User: A tryptophan on a helix sits in the middle of the site on my target, a HalOD1 output domain-containing protein. How does my nanobody meet it?

Target: MCTQSHAAGDETGYDPTTGTYHATFEPTAPDDSVVVAIVTAVATATNRSVTALEPLYWTVDAESLAVLLASSPTDPIEVAFTYEDCRVTVSSHGTVVVDPSE

Starting nanobody: QVQLQESGGGLVQAGGSLRLSCAASGTLSGLRLLGWYRQAPGKEREFVATIDSDGDTTYADSVKGRFTISRDNAKNTVYLQMNSLKPEDTAVYYCAVREFGLLGRRYWGQGTQVTVSS

Modelled complex:
């Protein structure tokens, strides 16, 4: 199974036990690393190019998401939503989990 | 509440042009994304074009170079200029708006039929 790094985000890996795709990002990074992680992971999970996906901001306000995930010093935060028929869960610990089975 | 009304659909020959309009009324708060989606018979609704509050536009690959989205903030109206139409552009076209917020709700118009005959 491939666990390769992407230019602006971390690598997307597949977990055959759960059937989910996993990526990481740096929650405190000043750029849009969470957006890249989400879009890249969903593109991988759906076997589509990034440019074929609906723009993420129709589903989630990416700026608000990044601020929320970076502002959680003591309690972890998870945000979950449906994007491109995948269930996406993003955590303040810098994880993205994509479940394509819905 | 936001109400969306599309207009400008119709029957057109391949190679022709149409201009769709979507008037938004009601109370809108915060930043808005405005866009167009379409749904052909037997297919899922698909993204066509969007314009954000800064005027930045994004297009589906299938329409790039042929369709242009624009907005008139004074009239609360978004437009889709469709040129070089093809039979595969035949669909019901829906105007869409997204509310401000982390997971802001999406609102849809009733749709306007576009039919491109060969």
């Amino acid at each position: 199974m491939c666990t390769q790094s992407h230019a602006a985000g971390d690598e997307t890996g597949y977990d055959p036990t759960t059937g989910t795709y996993h990526a990481t990002f740096e929650p405190t990074a000043p750029d849009d690393s969470v957006v890249v992680a989400i879009v890249t992971a969903v593109a991988t999970a759906t076997n589509r190019s990034v440019t074929a996906l609906e723009p993420l901001y129709w589903t989630v306000d990416a700026e608000s998401l990044a601020v929320l995930l970076a502002s959680s010093p003591t309690d972890p935060i998870e945000v979950a939503f449906t994007y491109e028929d995948c269930r996406v869960t993003v955590s303040s610990h810098g994880t993205v989990v994509v479940d394509p089975s819905e | 509440q936001v109400q969306l009304q599309e207009s400008g659909g119709g029957l057109v020959q391949a190679g022709g042009s149409l201009r769709l309009s979507c008037a938004a009324s009601g109370t809108l708060s915060g930043l808005r994304l405005l866009g167009w989606y379409r749904q052909a018979p037997g297919k899922e609704r698909e993204f066509v074009a969007t314009i954000d509050s800064d005027g930045d536009t994004t297009y589906a690959d299938s329409v790039k170079g042929r369709f242009t989205i624009s907005r008139d903030n004074a009239k609360n109206t978004v437009y889709l200029q469709m040129n070089s139409l093809k039979p595969e552009d035949t669909a019901v076209y829906y105007c869409a708006v997204r509310e401000f917020g982390l997971l802001g709700r999406r609102y849809w118009g009733q749709g306007t039929q576009v039919t491109v005959s060969s």

Reply: Target Trp58 is surrounded by binder Leu33, Tyr37, Thr50, Ala96, Arg98 and Arg106. Nearby, Leu102 and Leu103 of the binder's CDR3 loop cover a hydrophobic patch around target Val60. Numbering is sequential along each chain, with no antibody scheme. Every structure and effect on binding here is a computed judgment about a modelled interface, not a measurement.

User: What does R106I do?

Reply: This design is predicted to bind far more weakly. In CDR3, Arg106 forms a salt bridge with target Glu54 and lies against target Trp58, hydrogen-bonding to its backbone. Isoleucine can make neither polar interaction, which probably explains why no reliable complex emerges. The starting nanobody remains the current lead.

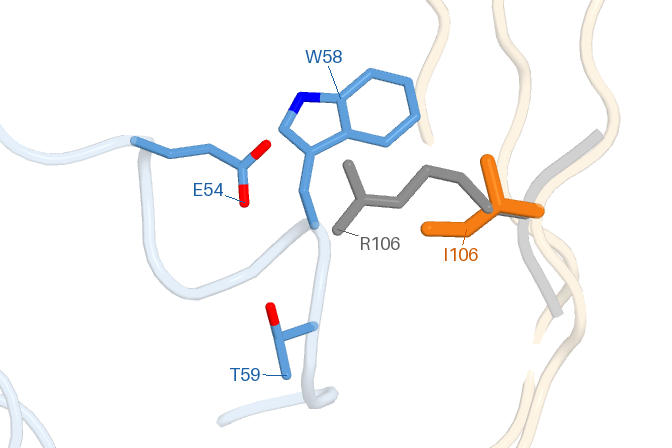
R106I is overlaid on the earlier pose, with the old side chain gray, the new one orange, and target Glu54, Trp58 and Thr59 blue. In every panel, a dashed line is a polar contact in that particular model; the text goes by what most predictions agree on, which may be fewer bonds.

User: And L34I, in CDR1?

Reply: Predicted affinity is about the same. Both leucine and isoleucine only graze target Trp58, so reshaping this hydrophobic side chain seems to matter little. The change is not kept.

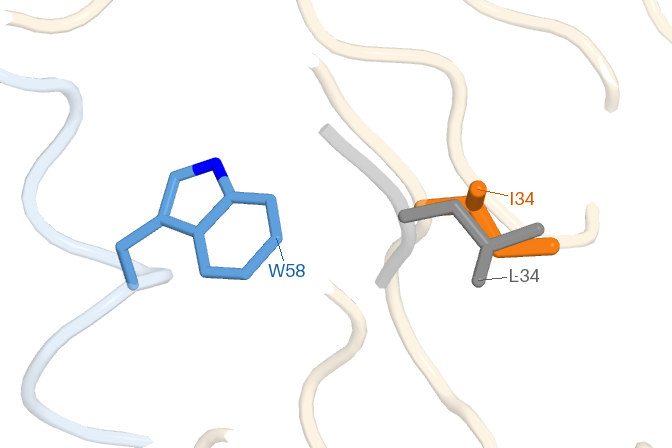
L34I is shown beside target Trp58.

User: What about T50I+A96S?

Reply: The pair is computed to be strongly unfavorable and is dropped. In CDR2, Thr50 touches target Tyr57 and Trp58 and hydrogen-bonds to the latter, while Ala96 in CDR3 rests against the same tryptophan. Isoleucine replaces a hydroxyl with bulk, and serine adds polarity to a nonpolar contact. The nanobody can no longer be placed with confidence, and either change could be responsible.

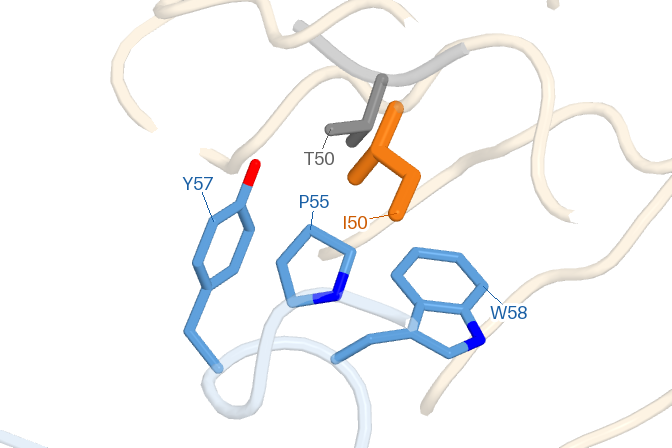
T50I is shown with target Pro55, Tyr57 and Trp58.

User: How does L102F fare?

Reply: It is predicted to bind worse, so leucine stays. Binder Leu102 contacts target Val60, Ser64 and Leu65, and shares a backbone hydrogen bond with target Asp61. Phenylalanine keeps all this and reaches target Val79, while binder Phe47 replaces Tyr37 in packing against target Glu54. These contacts do not clearly explain the decline.

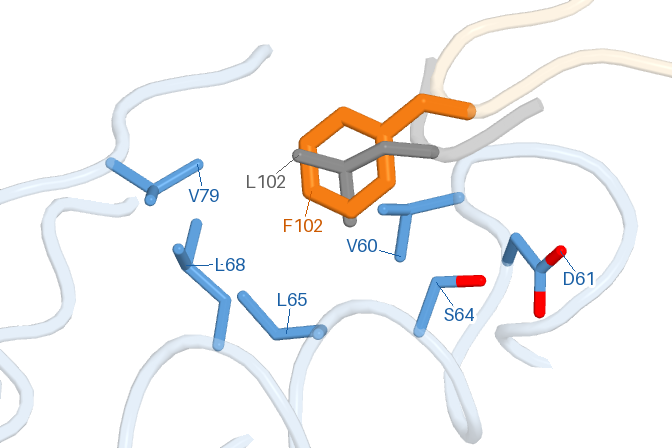
L102F is shown among target Val60, Asp61, Ser64, Leu65, Leu68 and Val79.

User: And L103W, next door?

Reply: Predicted affinity decreases, and the current lead stands. Binder Leu103 nestles against target Val60 and Phe81. Tryptophan retains both and adds target Val79, and binder Phe47 picks up target Glu54. The large ring may fit this patch less comfortably despite touching more of it.

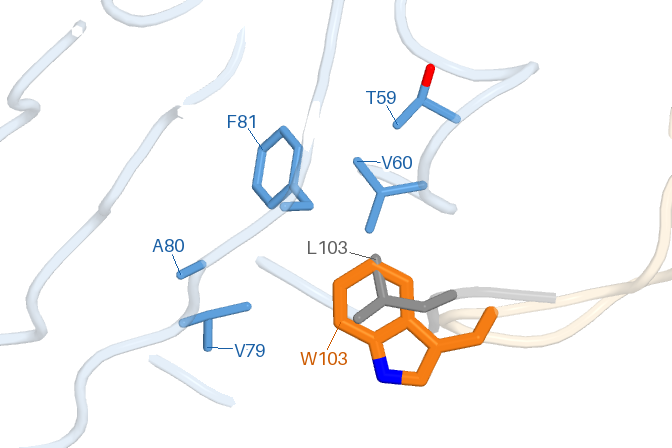
L103W is shown with target Val60, Val79 and Phe81.

User: What happens with T50I+R98K?

Reply: This design is expected to be a much weaker binder and is set aside. In CDR3, Arg98 hydrogen-bonds to the backbone of target Tyr57 and Trp58 and lies along Trp58 and Val60. Lysine keeps the charge but lacks arginine's flat, branched hydrogen-bonding group, and binder position 50 loses its hydroxyl too. No dependable binding arrangement appears, and the two effects cannot be separated.

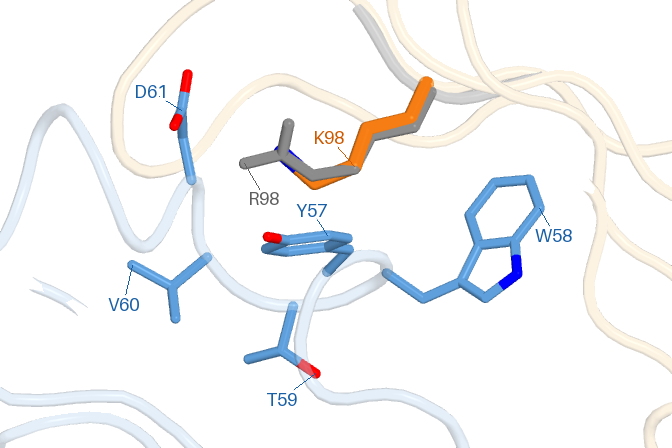
R98K is shown against the target stretch from Tyr57 to Asp61.

User: What about R32K?

Reply: It is predicted to bind more tightly and becomes the current lead. Neither arginine nor lysine at this CDR1 position holds a lasting contact with the target. Elsewhere, binder Thr58 stops touching target Pro55, but the contacts offer no explanation for the gain.

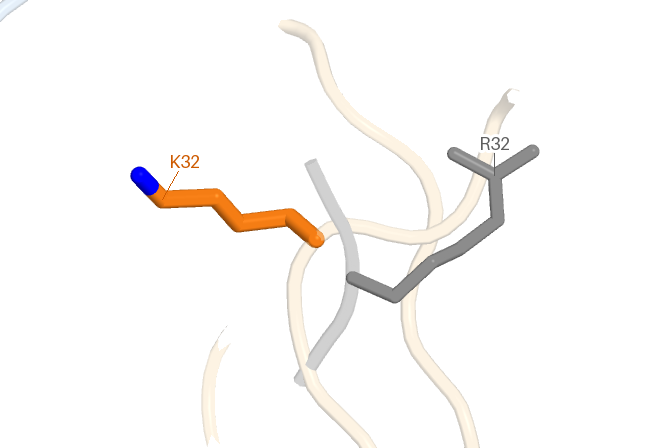
R32K is shown with no target residue close enough to draw.

User: What does A96N do on that background?

Reply: The design is predicted to bind worse, so alanine is retained. Asparagine still meets target Trp58, and binder Arg98 gains contact with target Val60, but binder Arg106 loses its hydrogen bond to the Trp58 backbone. A larger, polar side chain may disturb its neighbors around the ring.

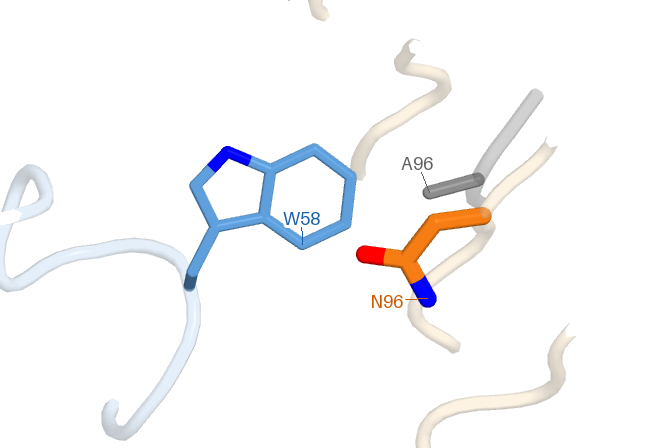
A96N is shown next to target Trp58.

User: And L103Y?

Reply: Predicted affinity decreases sharply, and the change is discarded. Leucine offers target Val60 and Phe81 a compact, nonpolar surface, whereas tyrosine leaves the nanobody's placement uncertain. Together with the tryptophan result, this suggests that large aromatics suit the position poorly.

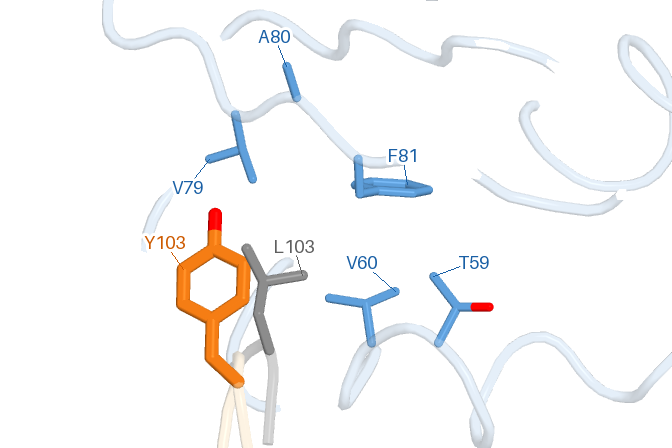
L103Y is shown near target Val60, Val79 and Phe81.

User: How about R98I?

Reply: It is computed to be highly unfavorable, leaving the current lead in place. Isoleucine cannot reproduce the hydrogen bonds from arginine's side chain to the backbone of target Tyr57 and Trp58, and no trustworthy complex is found. Hydrophobic character alone appears insufficient here.

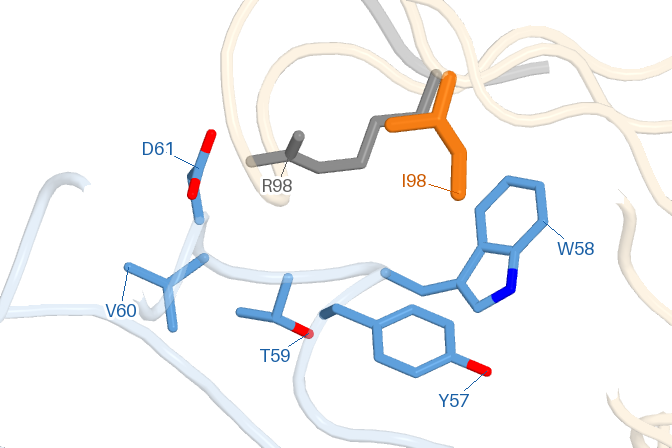
R98I is overlaid on the earlier pose beside target Tyr57, Trp58, Val60 and Asp61.

User: What does L102F do now that binder Lys32 is present?

Reply: It is again predicted to bind more weakly and is not kept. Phenylalanine preserves leucine's contacts and adds target Val79, while binder Phe47 gains target Glu54. The cause remains unclear, but added contacts evidently need not improve a prediction.

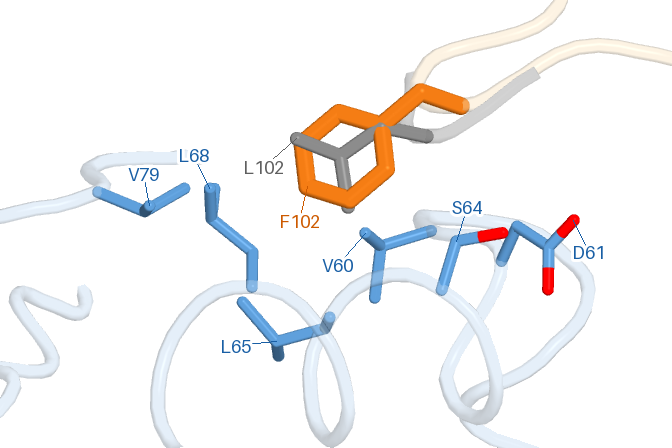
L102F is shown with target Val60, Asp61, Ser64, Leu65 and Val79.

User: And R98P?

Reply: A far weaker binder is expected, so arginine stays. Proline cannot donate hydrogen bonds to the backbone of target Tyr57 and Trp58, and its ring may also distort CDR3. The resulting complex is too uncertain for its contacts to be read.

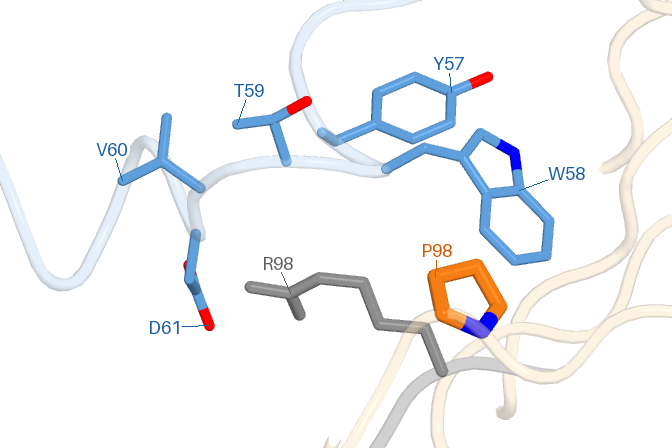
R98P is overlaid on the earlier pose along target Tyr57 through Asp61.

User: What comes of T57I+T58D, in CDR2?

Reply: Predicted affinity increases, and both changes join the current lead. Binder position 57 has no persistent target contact before or after. Binder Asp58 keeps the hydrogen bond that threonine makes to target Tyr57, and binder Arg106 gains one to target Thr59. A carboxylate may be a better partner for the tyrosine, but neither change is assessed alone.

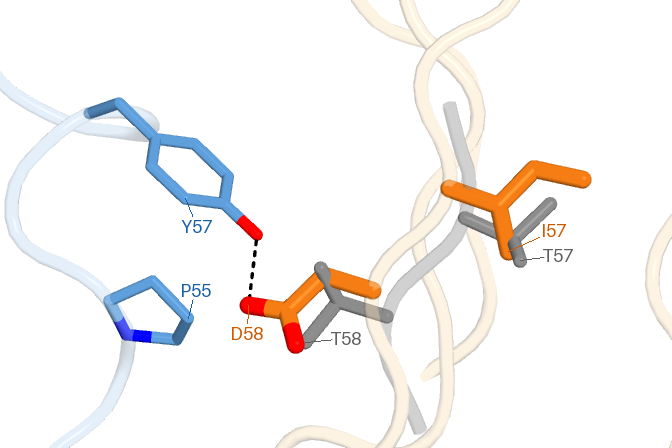
T57I+T58D is shown with target Pro55 and Tyr57.

User: What about L31Y+F100H?

Reply: This design is predicted to bind better and takes over as the current lead. Position 31 in CDR1 and position 100 in CDR3 make no consistent target contact in either form. Elsewhere, binder Thr50 gains a hydrogen bond to target Tyr57, and binder Arg98 trades its bond to the target Trp58 backbone for a salt bridge with target Asp61. The effect may be indirect, through loop shape, and the credit belongs to the pair.

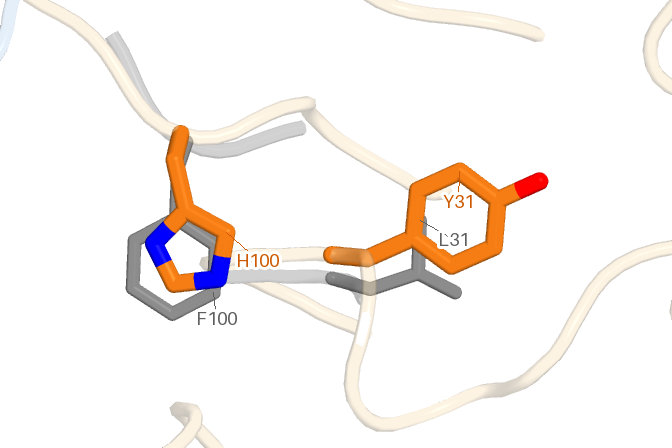
L31Y+F100H is shown with no target residue near enough to include.

User: And L34V+R98Y?

Reply: The combination is predicted to bind much worse and is dropped. Binder Leu34 only brushes target Trp58, whereas binder Arg98 now engages target Tyr57, Trp58 and Asp61. Tyrosine cannot supply the salt bridge, and no convincing complex results. Losing arginine is the likelier cause, given the other replacements there, though valine may contribute.

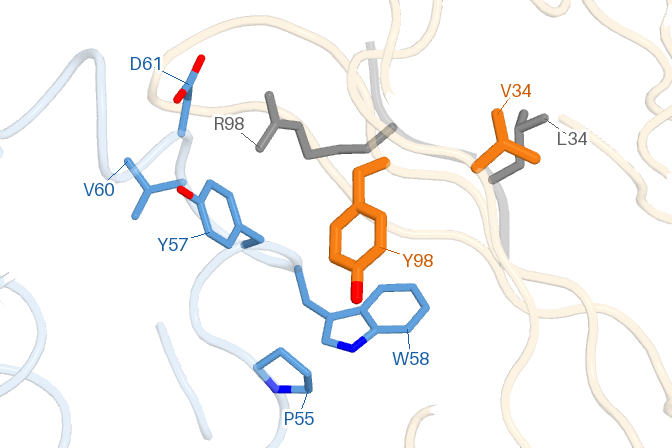
L34V+R98Y is shown with target Pro55, Tyr57, Trp58, Val60 and Asp61.

User: What does T50A do?

Reply: It is computed to be roughly neutral, and the current lead keeps threonine. Alanine still touches target Tyr57 and Trp58 but gives up the hydrogen bonds to them, and binder Arg106 loses its bond to the Trp58 backbone. The hydroxyl therefore seems dispensable in this background. Any harm from the earlier isoleucine might instead reflect its bulk.

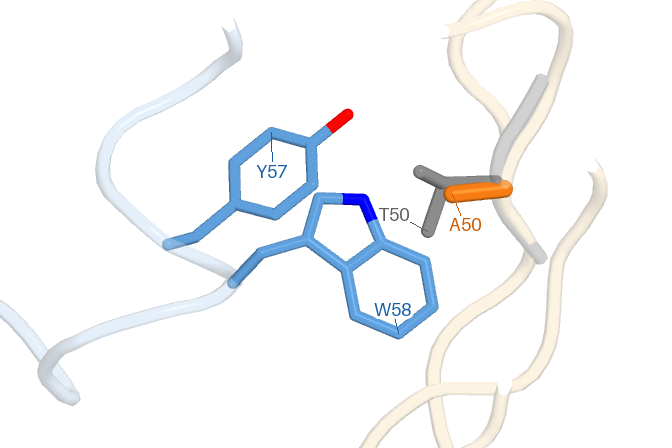
T50A is shown beside target Tyr57 and Trp58.

User: How does G101K fare?

Reply: Predicted affinity decreases greatly, so glycine stays. Either residue at this CDR3 position only skims target Asp61. With lysine, however, binder Arg98 loses its salt bridge to that aspartate, binder Thr50 its hydrogen bond to target Tyr57, and binder Leu102 its contact with target Val79. Glycine may permit a loop shape that lysine cannot easily adopt.

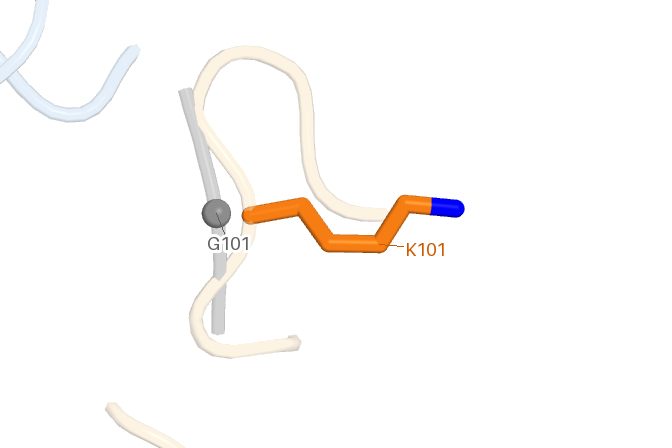
G101K is shown with no target residue within drawing range.

User: Which design comes out best overall?

Reply: The one carrying L31Y+R32K+T57I+T58D+F100H is predicted to bind far more tightly than the start, with a confidently modelled interface.

Its sequence is: QVQLQESGGGLVQAGGSLRLSCAASGTLSGYKLLGWYRQAPGKEREFVATIDSDGDIDYADSVKGRFTISRDNAKNTVYLQMNSLKPEDTAVYYCAVREHGLLGRRYWGQGTQVTVSS

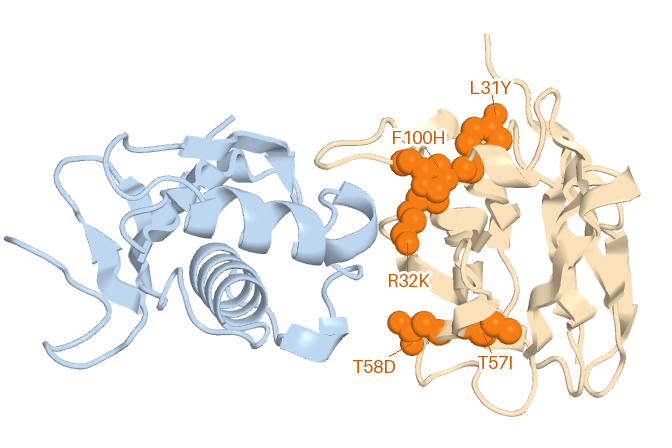
The whole final complex is shown with the target pale blue, the binder pale orange, and side chains that differ from the start as orange spheres.

User: So what does this target want from a binder?

Reply: The predictions favor enclosing target Trp58 with binder Leu33, Tyr37 and Phe47, plus small residues: alanine at 96 and threonine or alanine at 50. Binder Arg98 and Arg106 complete the enclosure, hydrogen-bonding to the target backbone and pairing with target Asp61 and Glu54, respectively. Leucines at binder positions 102 and 103 suit the hydrophobic patch of target Val60, Leu65, Val79 and Phe81, while binder Asp58 offers target Tyr57 a hydrogen-bond partner.

The predicted gains come from changes at or beyond the edge of the interface, mostly where the binder has no lasting target contact. Closer in, the predictions favor keeping both arginines and Gly101, and avoiding asparagine at 96 or aromatic rings at 102 and 103.